Designing a minibinder for methylated-DNA--protein-cysteine methyltransferase

The target is methylated-DNA--protein-cysteine methyltransferase.

Target sequence: MQDQTYYTYLQSPIGWIEIESSSVGITSLRFTESEPQREKIENKITLQCKTELEEYFRKERKQFSVSLAPEGSEFQQKVWKALNEIPYGTTTSYGKIAEILGDPHAVRAVGKANGSNPIAIIVPCHRVIGASGNLTGYAWGLDKKQWLLKLEQAAFQTTLF

Starting binder sequence: MSEEEVLDALEMVWNYYLRNPEKVDPTLEFLEDLLKEFPEDSEIYKTALEYYKIALERKKAQQ

Co-folded model of the target and the binder:
């Protein structure tokens, strides 16, 4: 069995994106500061991911079909799985995710797991906002979070001034 | 988590306890963690303390 890590990148409307996969699924999707210098080593999974991301940014795709294989603790995996149930163009709160997982007292740990999501966009941590509709934190910055929510036409509140 | 997010979480946990009063011990633990983390003059601390006192009183009344 091949243990190769596959790697590619693409330019998006909100910056450069690096994509990593194993032989079984995407393991990482992250924004970077500048064009990556790392040599591409692509497979069917990374190529599918690029195609689906391009369609998403053109508003032609609302759901991803590429296989995912994020690494993390059992609790992190449960949180990321619950994130995948948030429909395109909708939002939820950390509290509601903790309730779905059956442990409302874990809401702060849910927030930490959401922030450690290794697969941006496809695992839709950008769809988690405050209970009042305000934007919260985002691993890659609130400007990208707001942009993604606007692309999906999701309701949210901007900062009050 | 921002201060606003922590306040939202605090109210959600409290309402859950009110619907599930047998969960008093994990509720007290959650409140204690907030009392240790936030300054005494914060809204989070003041609210957590109020709820802590109520939950303690209810726990003692069950004995």
């Amino acid at each position: 069995m091949q243990d190769q890590t596959y790697y590619t990148y693409l330019q998006s409307p909100i910056g450069w994106i690096e994509i990593e996969s194993s032989s079984v699924g995407i393991t990482s999707l992250r924004f970077t500061e500048s064009e990556p210098q790392r040599e591409k080593i692509e497979n069917k999974i990374t190529l599918q991911c690029k195609t689906e991301l391009e369609e998403y940014f053109r508003k032609e795709r609302k759901q991803f079909s590429v296989s995912l294989a994020p690494e993390g603790s059992e609790f992190q995996q449960k949180v990321w799985k619950a994130l995948n149930e948030i429909p395109y163009g909708t939002t939820t709160s950390y509290g509601k995710i903790a309730e779905i997982l059956g442990d409302p007292h874990a809401v702060r740990a849910v927030g930490k797991a959401n922030g450690s999501n290794p697969i941006a966009i496809i695992v839709p941590c950008h769809r988690v906002i405050g209970a009042s509709g305000n934007l919260t934190g985002y691993a890659w910055g609130l400007d990208k979070k707001q942009w993604l929510l606007k692309l999906e036409q999701a309701a949210f509140q901007t900062t009050l001034f | 988590m921002s201060e606003e997010e922590v306040l939202d979480a605090l109210e959600m946990v409290w309402n859950y306890y009110l619907r599930n009063p047998e969960k008093v011990d994990p509720t007290l633990e959650f409140l204690e963690d907030l009392l240790k983390e936030f300054p005494e003059d914060s809204e989070i601390y003041k609210t957590a303390l109020e709820y802590y006192k109520i939950a303690l009183e209810r726990k003692k009344a069950q004995q």

All structures and binding effects described here are computed predictions, and none has been measured.

The first mutant carries phenylalanine in place of Met12, in the binder's first helix, and this is expected to strengthen the complex. Methionine lies against the target's Gly95, Pro104 and Val107. Phenylalanine keeps these contacts and reaches Glu99, which also gains a salt bridge with the binder's Arg19. Glycine has no side chain, so the surface beside it probably has room for a broad, rigid ring. This mutant becomes the parent sequence, the one on which further mutations are made.

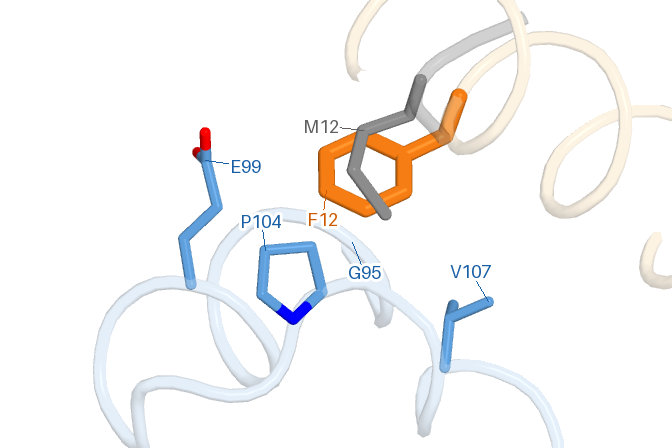
Phenylalanine in place of Met12 near Gly95, Glu99, Pro104 and Val107, with the old side chain gray, the new one orange and the target's residues blue. The close-ups each come from a single predicted structure, whose polar contacts are dashed; only those that persist from model to model count as bonds in the text.

With lysine in place of Glu5, also in the first helix, the binder is predicted to bind much more weakly. Glutamate rests against the target's Tyr94 and Thr136, hydrogen bonding to both and to the backbone of Gly137. The lysine mutant cannot be placed reliably on the target, so its contacts are unknown, but a long, positively charged side chain seems ill suited to this spot. Glu5 stays.

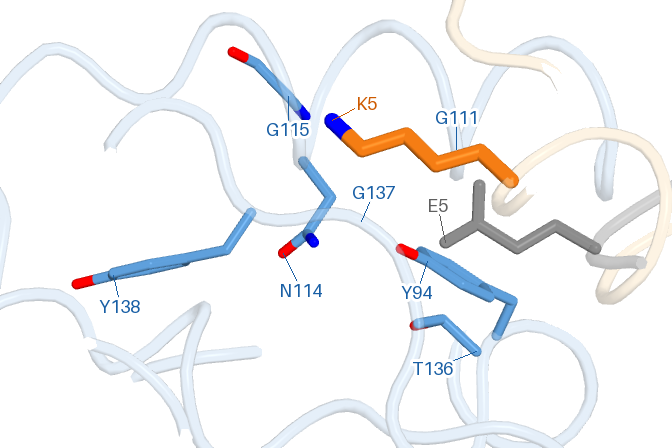
Lysine in place of Glu5, with target residues including Tyr94, Thr136 and Gly137.

Predicted binding is stronger with methionine in place of Ala9, one helical turn further along. Alanine touches only the target's Val107, whereas methionine extends to Tyr94 and Arg108 as well. Its flexible, nonpolar chain plausibly fills space that a methyl group leaves empty. Nearby contacts shift too: the binder's Met1 leaves Tyr94 and meets Lys112, and its Asp8 settles against Gly130. Met9 joins Phe12 in the parent sequence.

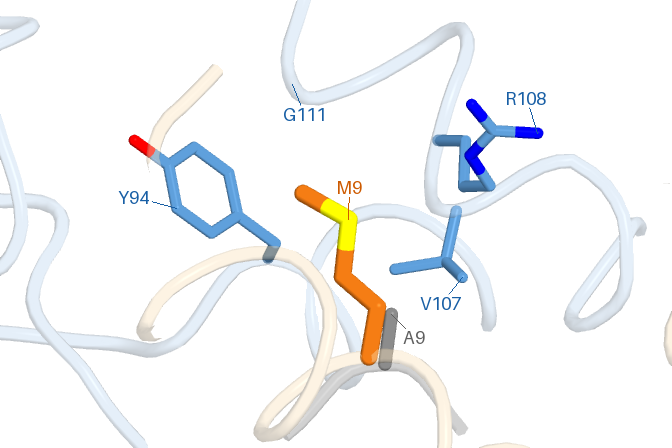
Methionine in place of Ala9, beside the target's Tyr94, Val107 and Arg108.

Arginine in place of Glu37, in the binder's second helix, is expected to weaken the complex greatly. Glutamate forms a salt bridge with the target's Arg108, and no dependable arrangement of the complex emerges for the mutant. The likely cause is that reversing the charge turns an attraction into a repulsion. The mutation is discarded.

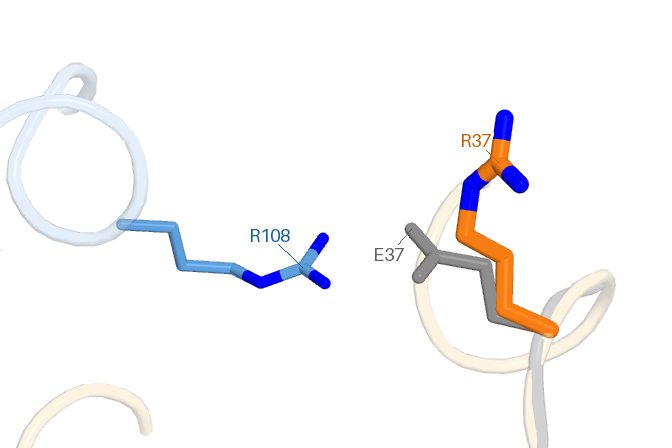
Arginine in place of Glu37 near the target's Arg108, with the mutant laid onto the parent's pose.

With arginine in place of Tyr16, in the first helix, the binder is predicted to hold the target far more weakly. The tyrosine lies against Pro104 and His105 in a target loop, and aromatic rings generally fit well against both residue types. How the arginine mutant would sit is uncertain, but a flexible, charged chain is probably a poor substitute for that flat surface. The parent sequence keeps Tyr16.

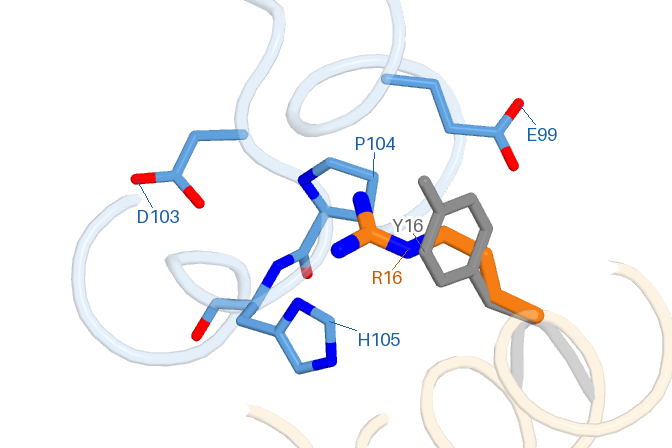
Arginine in place of Tyr16 near the target's Pro104 and His105, superimposed on the parent's pose.

Computed binding is weaker with tyrosine in place of Phe12. Tyrosine, which differs only by a hydroxyl group, makes hydrogen bonds to the target's Glu99 and to the backbone of Gly95. It still touches Gly95 and Pro104, but loses phenylalanine's contact with Val107. A polar group must give up water to bond at an interface, and the new bonds may not repay both that cost and the lost nonpolar contact. Phe12 remains.

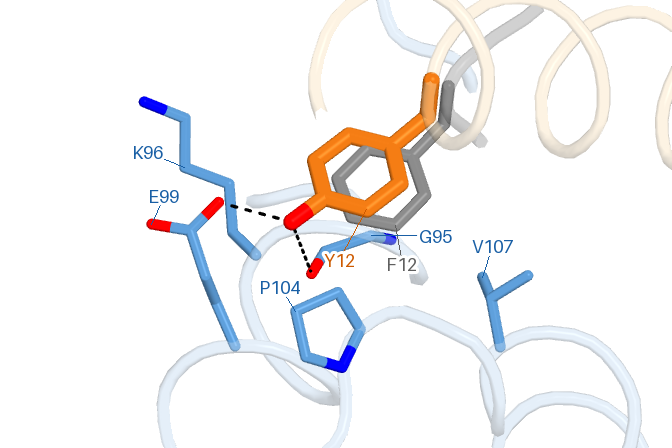
Tyrosine in place of Phe12, among the target's Gly95, Glu99, Pro104 and Val107.

Glutamate in place of Val6, in the first helix, is expected to strengthen the complex. Valine makes no lasting contact with the target, while the longer, negatively charged glutamate forms a salt bridge with Arg108. That target arginine already pairs with the binder's Glu37, so it now has an acidic partner on each helix, which is the likely source of the gain. Glu6 enters the parent sequence.

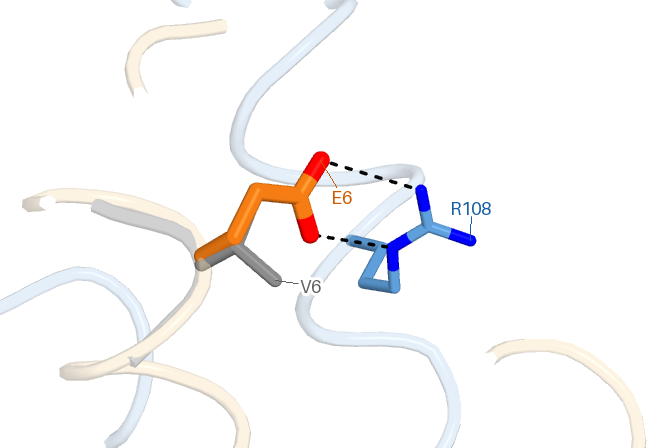
Glutamate in place of Val6, beside the target's Arg108.

With glutamate in place of Asp8, the binder is predicted to bind about as strongly as before. From the first helix, aspartate touches Gly130 in a target loop and hydrogen bonds to the backbone of Ala131. Glutamate does the same and also rests against Ala131, while small contacts elsewhere come and go. Either acid appears able to serve this loop, and the parent sequence keeps Asp8.

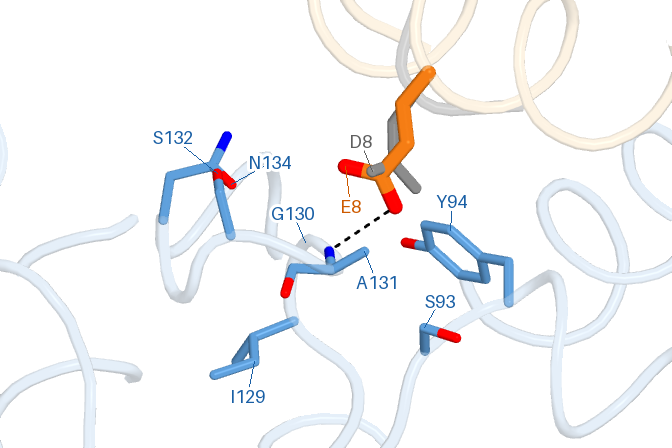
Glutamate in place of Asp8, with target residues including Gly130 and Ala131.

Modelled binding is stronger with leucine in place of Glu5. In the current parent, glutamate lies against the target's Tyr94 and Thr136 and hydrogen bonds to Tyr94. Leucine gives up the bond but touches both residues, and the binder's Thr27 gains a backbone hydrogen bond to the target's His105. Taken with the lysine mutant, this suggests that the site favors a nonpolar side chain, which can cover the tyrosine ring without partly burying a charge. Leu5 is carried forward.

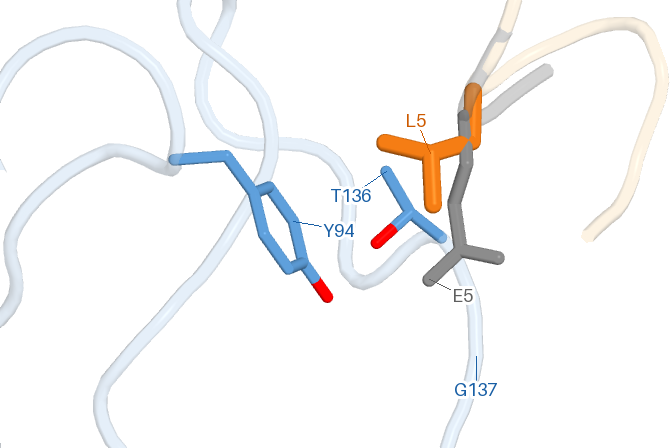
Leucine in place of Glu5, near the target's Tyr94, Thr136 and Gly137.

Leucine in place of Glu6 is expected to weaken the complex. Leucine still reaches the target's Arg108, but it cannot form glutamate's salt bridge, and the binder's Met1 loses its contact with that arginine. The exchange that helps at the neighboring position thus hurts here, presumably because this side chain faces a charged partner. Glu6 is retained.

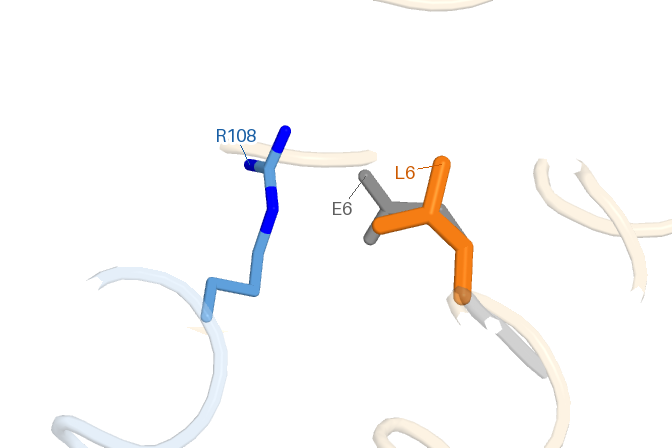
Leucine in place of Glu6, beside the target's Arg108.

With lysine in place of Glu6, the binder is predicted to bind far more weakly. The mutant has no trustworthy placement on the target. Lysine removes the salt bridge and would bring a positive charge toward the target's Arg108, so repulsion is a reasonable explanation. The parent sequence is unchanged.

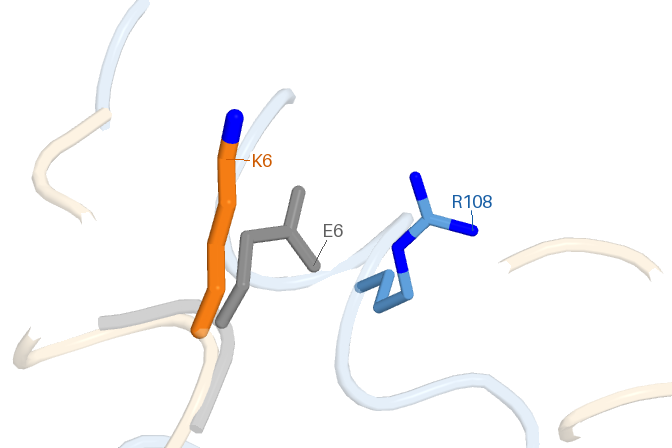
Lysine in place of Glu6, shown with the target's Arg108.

Predicted binding is much weaker with isoleucine in place of Phe30, in the second helix. Phenylalanine lies against the target's Val107 and Arg108, whereas isoleucine touches His105 instead. The binder also loses the contact of Met1 with Arg108, the salt bridge from Arg19 to Glu99 and the backbone hydrogen bond from Thr27 to His105. Such scattered losses suggest that the ring helps seat the whole binder in a way that a shorter, branched side chain cannot. Phe30 stays.

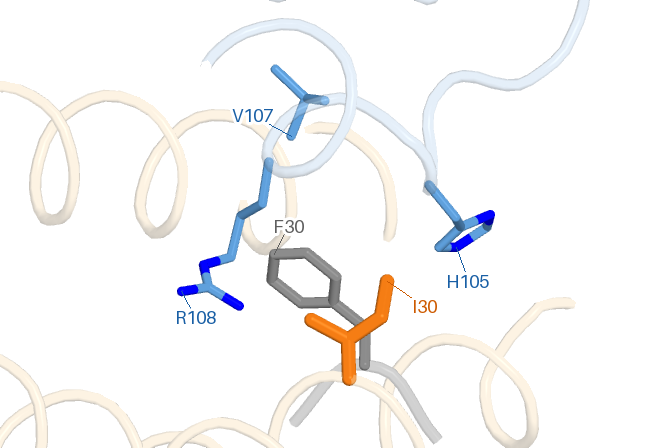
Isoleucine in place of Phe30, near the target's His105, Val107 and Arg108.

Alanine in place of Glu6 is expected to weaken the complex greatly. Alanine makes no steady contact with the target, so the salt bridge to Arg108 disappears. The binder's Met1 also leaves Gly111 and Lys112, and its Thr27 loses the backbone bond to His105. Leucine may cost less because it at least touches the arginine. The contacts do not fully explain the size of this loss, since the original valine also lacked a partner. Glu6 is kept.

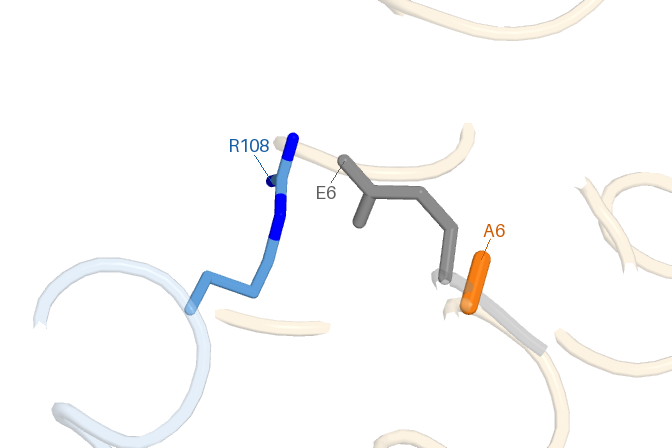
Alanine in place of Glu6, shown with the target's Arg108.

With lysine in place of Glu37, the binder is predicted to bind much more weakly. Where glutamate forms a salt bridge with the target's Arg108, lysine sets a positive charge close to both Arg108 and Lys112. The backbone bond from the binder's Thr27 is again lost. Lysine and arginine fare similarly here, which points to their shared charge as the problem. The parent sequence retains Glu37.

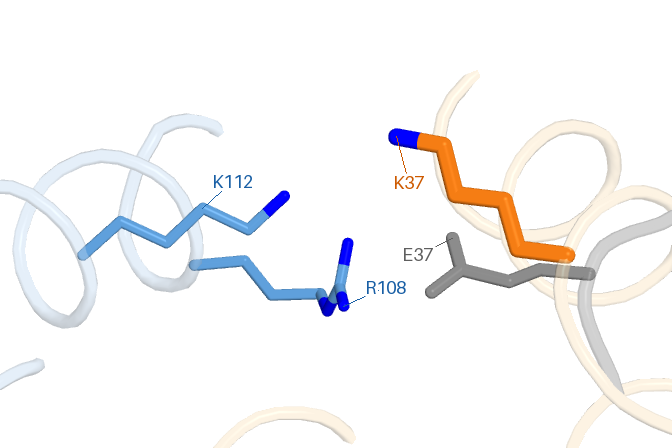
Lysine in place of Glu37, near the target's Arg108 and Lys112.

Computed binding is far weaker with aspartate in place of Phe12. The short acid only grazes the target's Ser93, Gly95 and Ala131, giving up the ring's contacts with Glu99, Pro104 and Val107. It probably leaves the nonpolar patch uncovered while adding a negative charge in the neighborhood of Glu99. The mutation is not adopted.

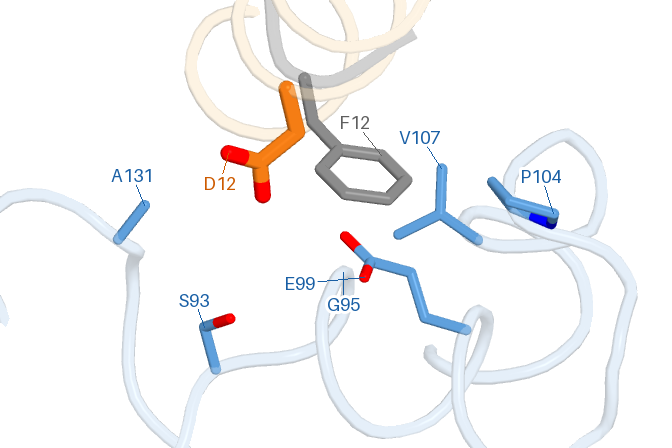
Aspartate in place of Phe12, with the target's Ser93, Gly95, Glu99, Pro104, Val107 and Ala131.

Alanine in place of Leu34, in the second helix, is expected to weaken the complex. Leucine rests against the target's Arg108, while alanine has no lasting target contact. Arginine carries a hydrocarbon stem beneath its charged tip, and leucine may help by covering it. Leu34 remains.

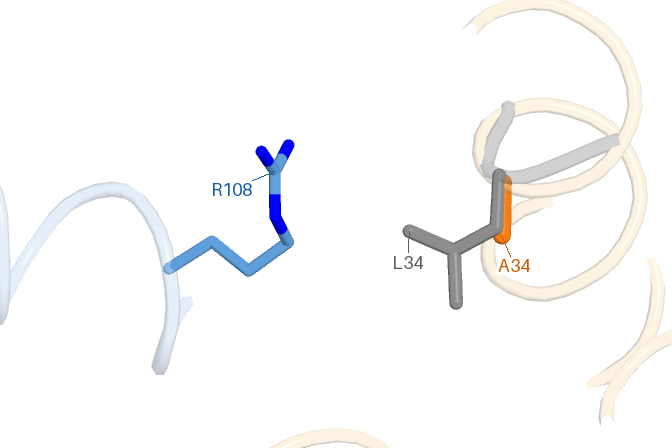
Alanine in place of Leu34, beside the target's Arg108.

With glutamate in place of Leu34, the binder is predicted to bind far more weakly. This is despite glutamate keeping the contact with the target's Arg108 and adding a salt bridge to it. The binder's Glu6 and Phe38 also gain contacts with Arg108, but its Met1 leaves Arg108 and Lys112, and Thr27 loses its backbone bond. The contacts alone do not account for so large a drop. Possibly, with Glu6 and Glu37 already around the arginine, another acid crowds like charges together and removes useful nonpolar cover. The parent sequence keeps Leu34.

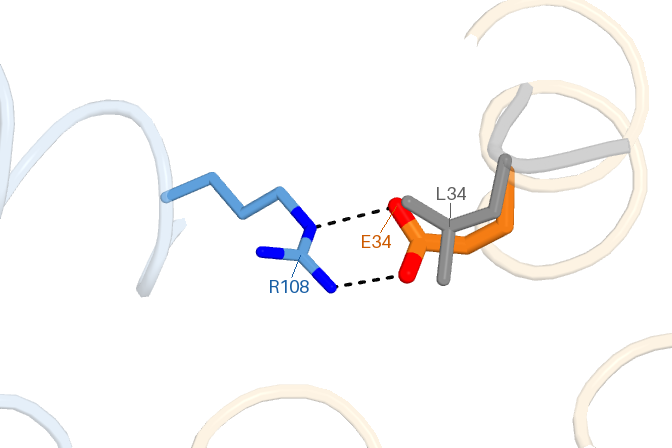
Glutamate in place of Leu34, shown with the target's Arg108.

Predicted binding is about the same with threonine in place of Ser2, in the loop at the start of the binder. Serine only brushes the target's Thr136, whereas threonine hydrogen bonds to its backbone. A bond at a presumably mobile, water-exposed chain end may be worth little. Ser2 stays.

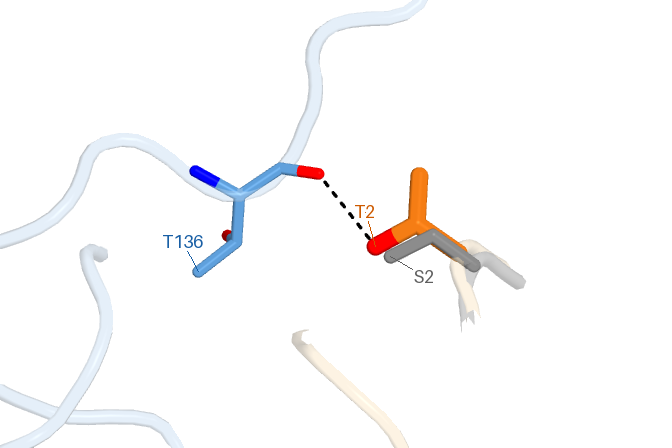
Threonine in place of Ser2, beside the target's Thr136.

The best design overall combines Leu5, Glu6, Met9 and Phe12, all in the first helix. It is predicted to bind far more strongly than the starting binder, and its interface is modelled with confidence.

Final binder sequence: MSEELELDMLEFVWNYYLRNPEKVDPTLEFLEDLLKEFPEDSEIYKTALEYYKIALERKKAQQ

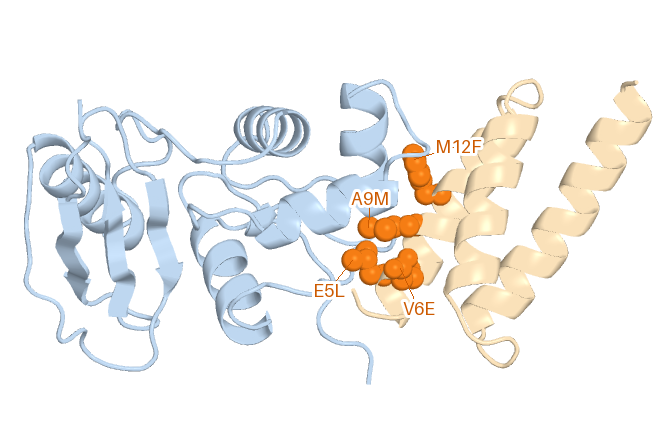
The whole final complex, with the target pale blue, the binder pale orange and the side chains that differ from the start as orange spheres.

For this target, the predictions favor nonpolar side chains along the binder's first helix: leucine at position 5 against Tyr94 and Thr136, methionine at 9 against Tyr94, Val107 and Arg108, and phenylalanine at 12 over Gly95, Pro104 and Val107. They also favor keeping the binder's aromatic Tyr16 against Pro104 and His105, and its Phe30 against Val107 and Arg108. The target's Arg108 appears best served by a mixed setting, with glutamates at binder positions 6 and 37 and leucine at 34. Position 8 accepts either acid, and position 2 either serine or threonine.

The predictions disfavor positive charge at binder positions 5, 6, 16 and 37, smaller side chains at 6, 30 and 34, and polar replacements at 12 and 34. Even a new hydrogen bond or salt bridge can leave predicted binding weaker when it comes at the expense of a well-fitted nonpolar side chain.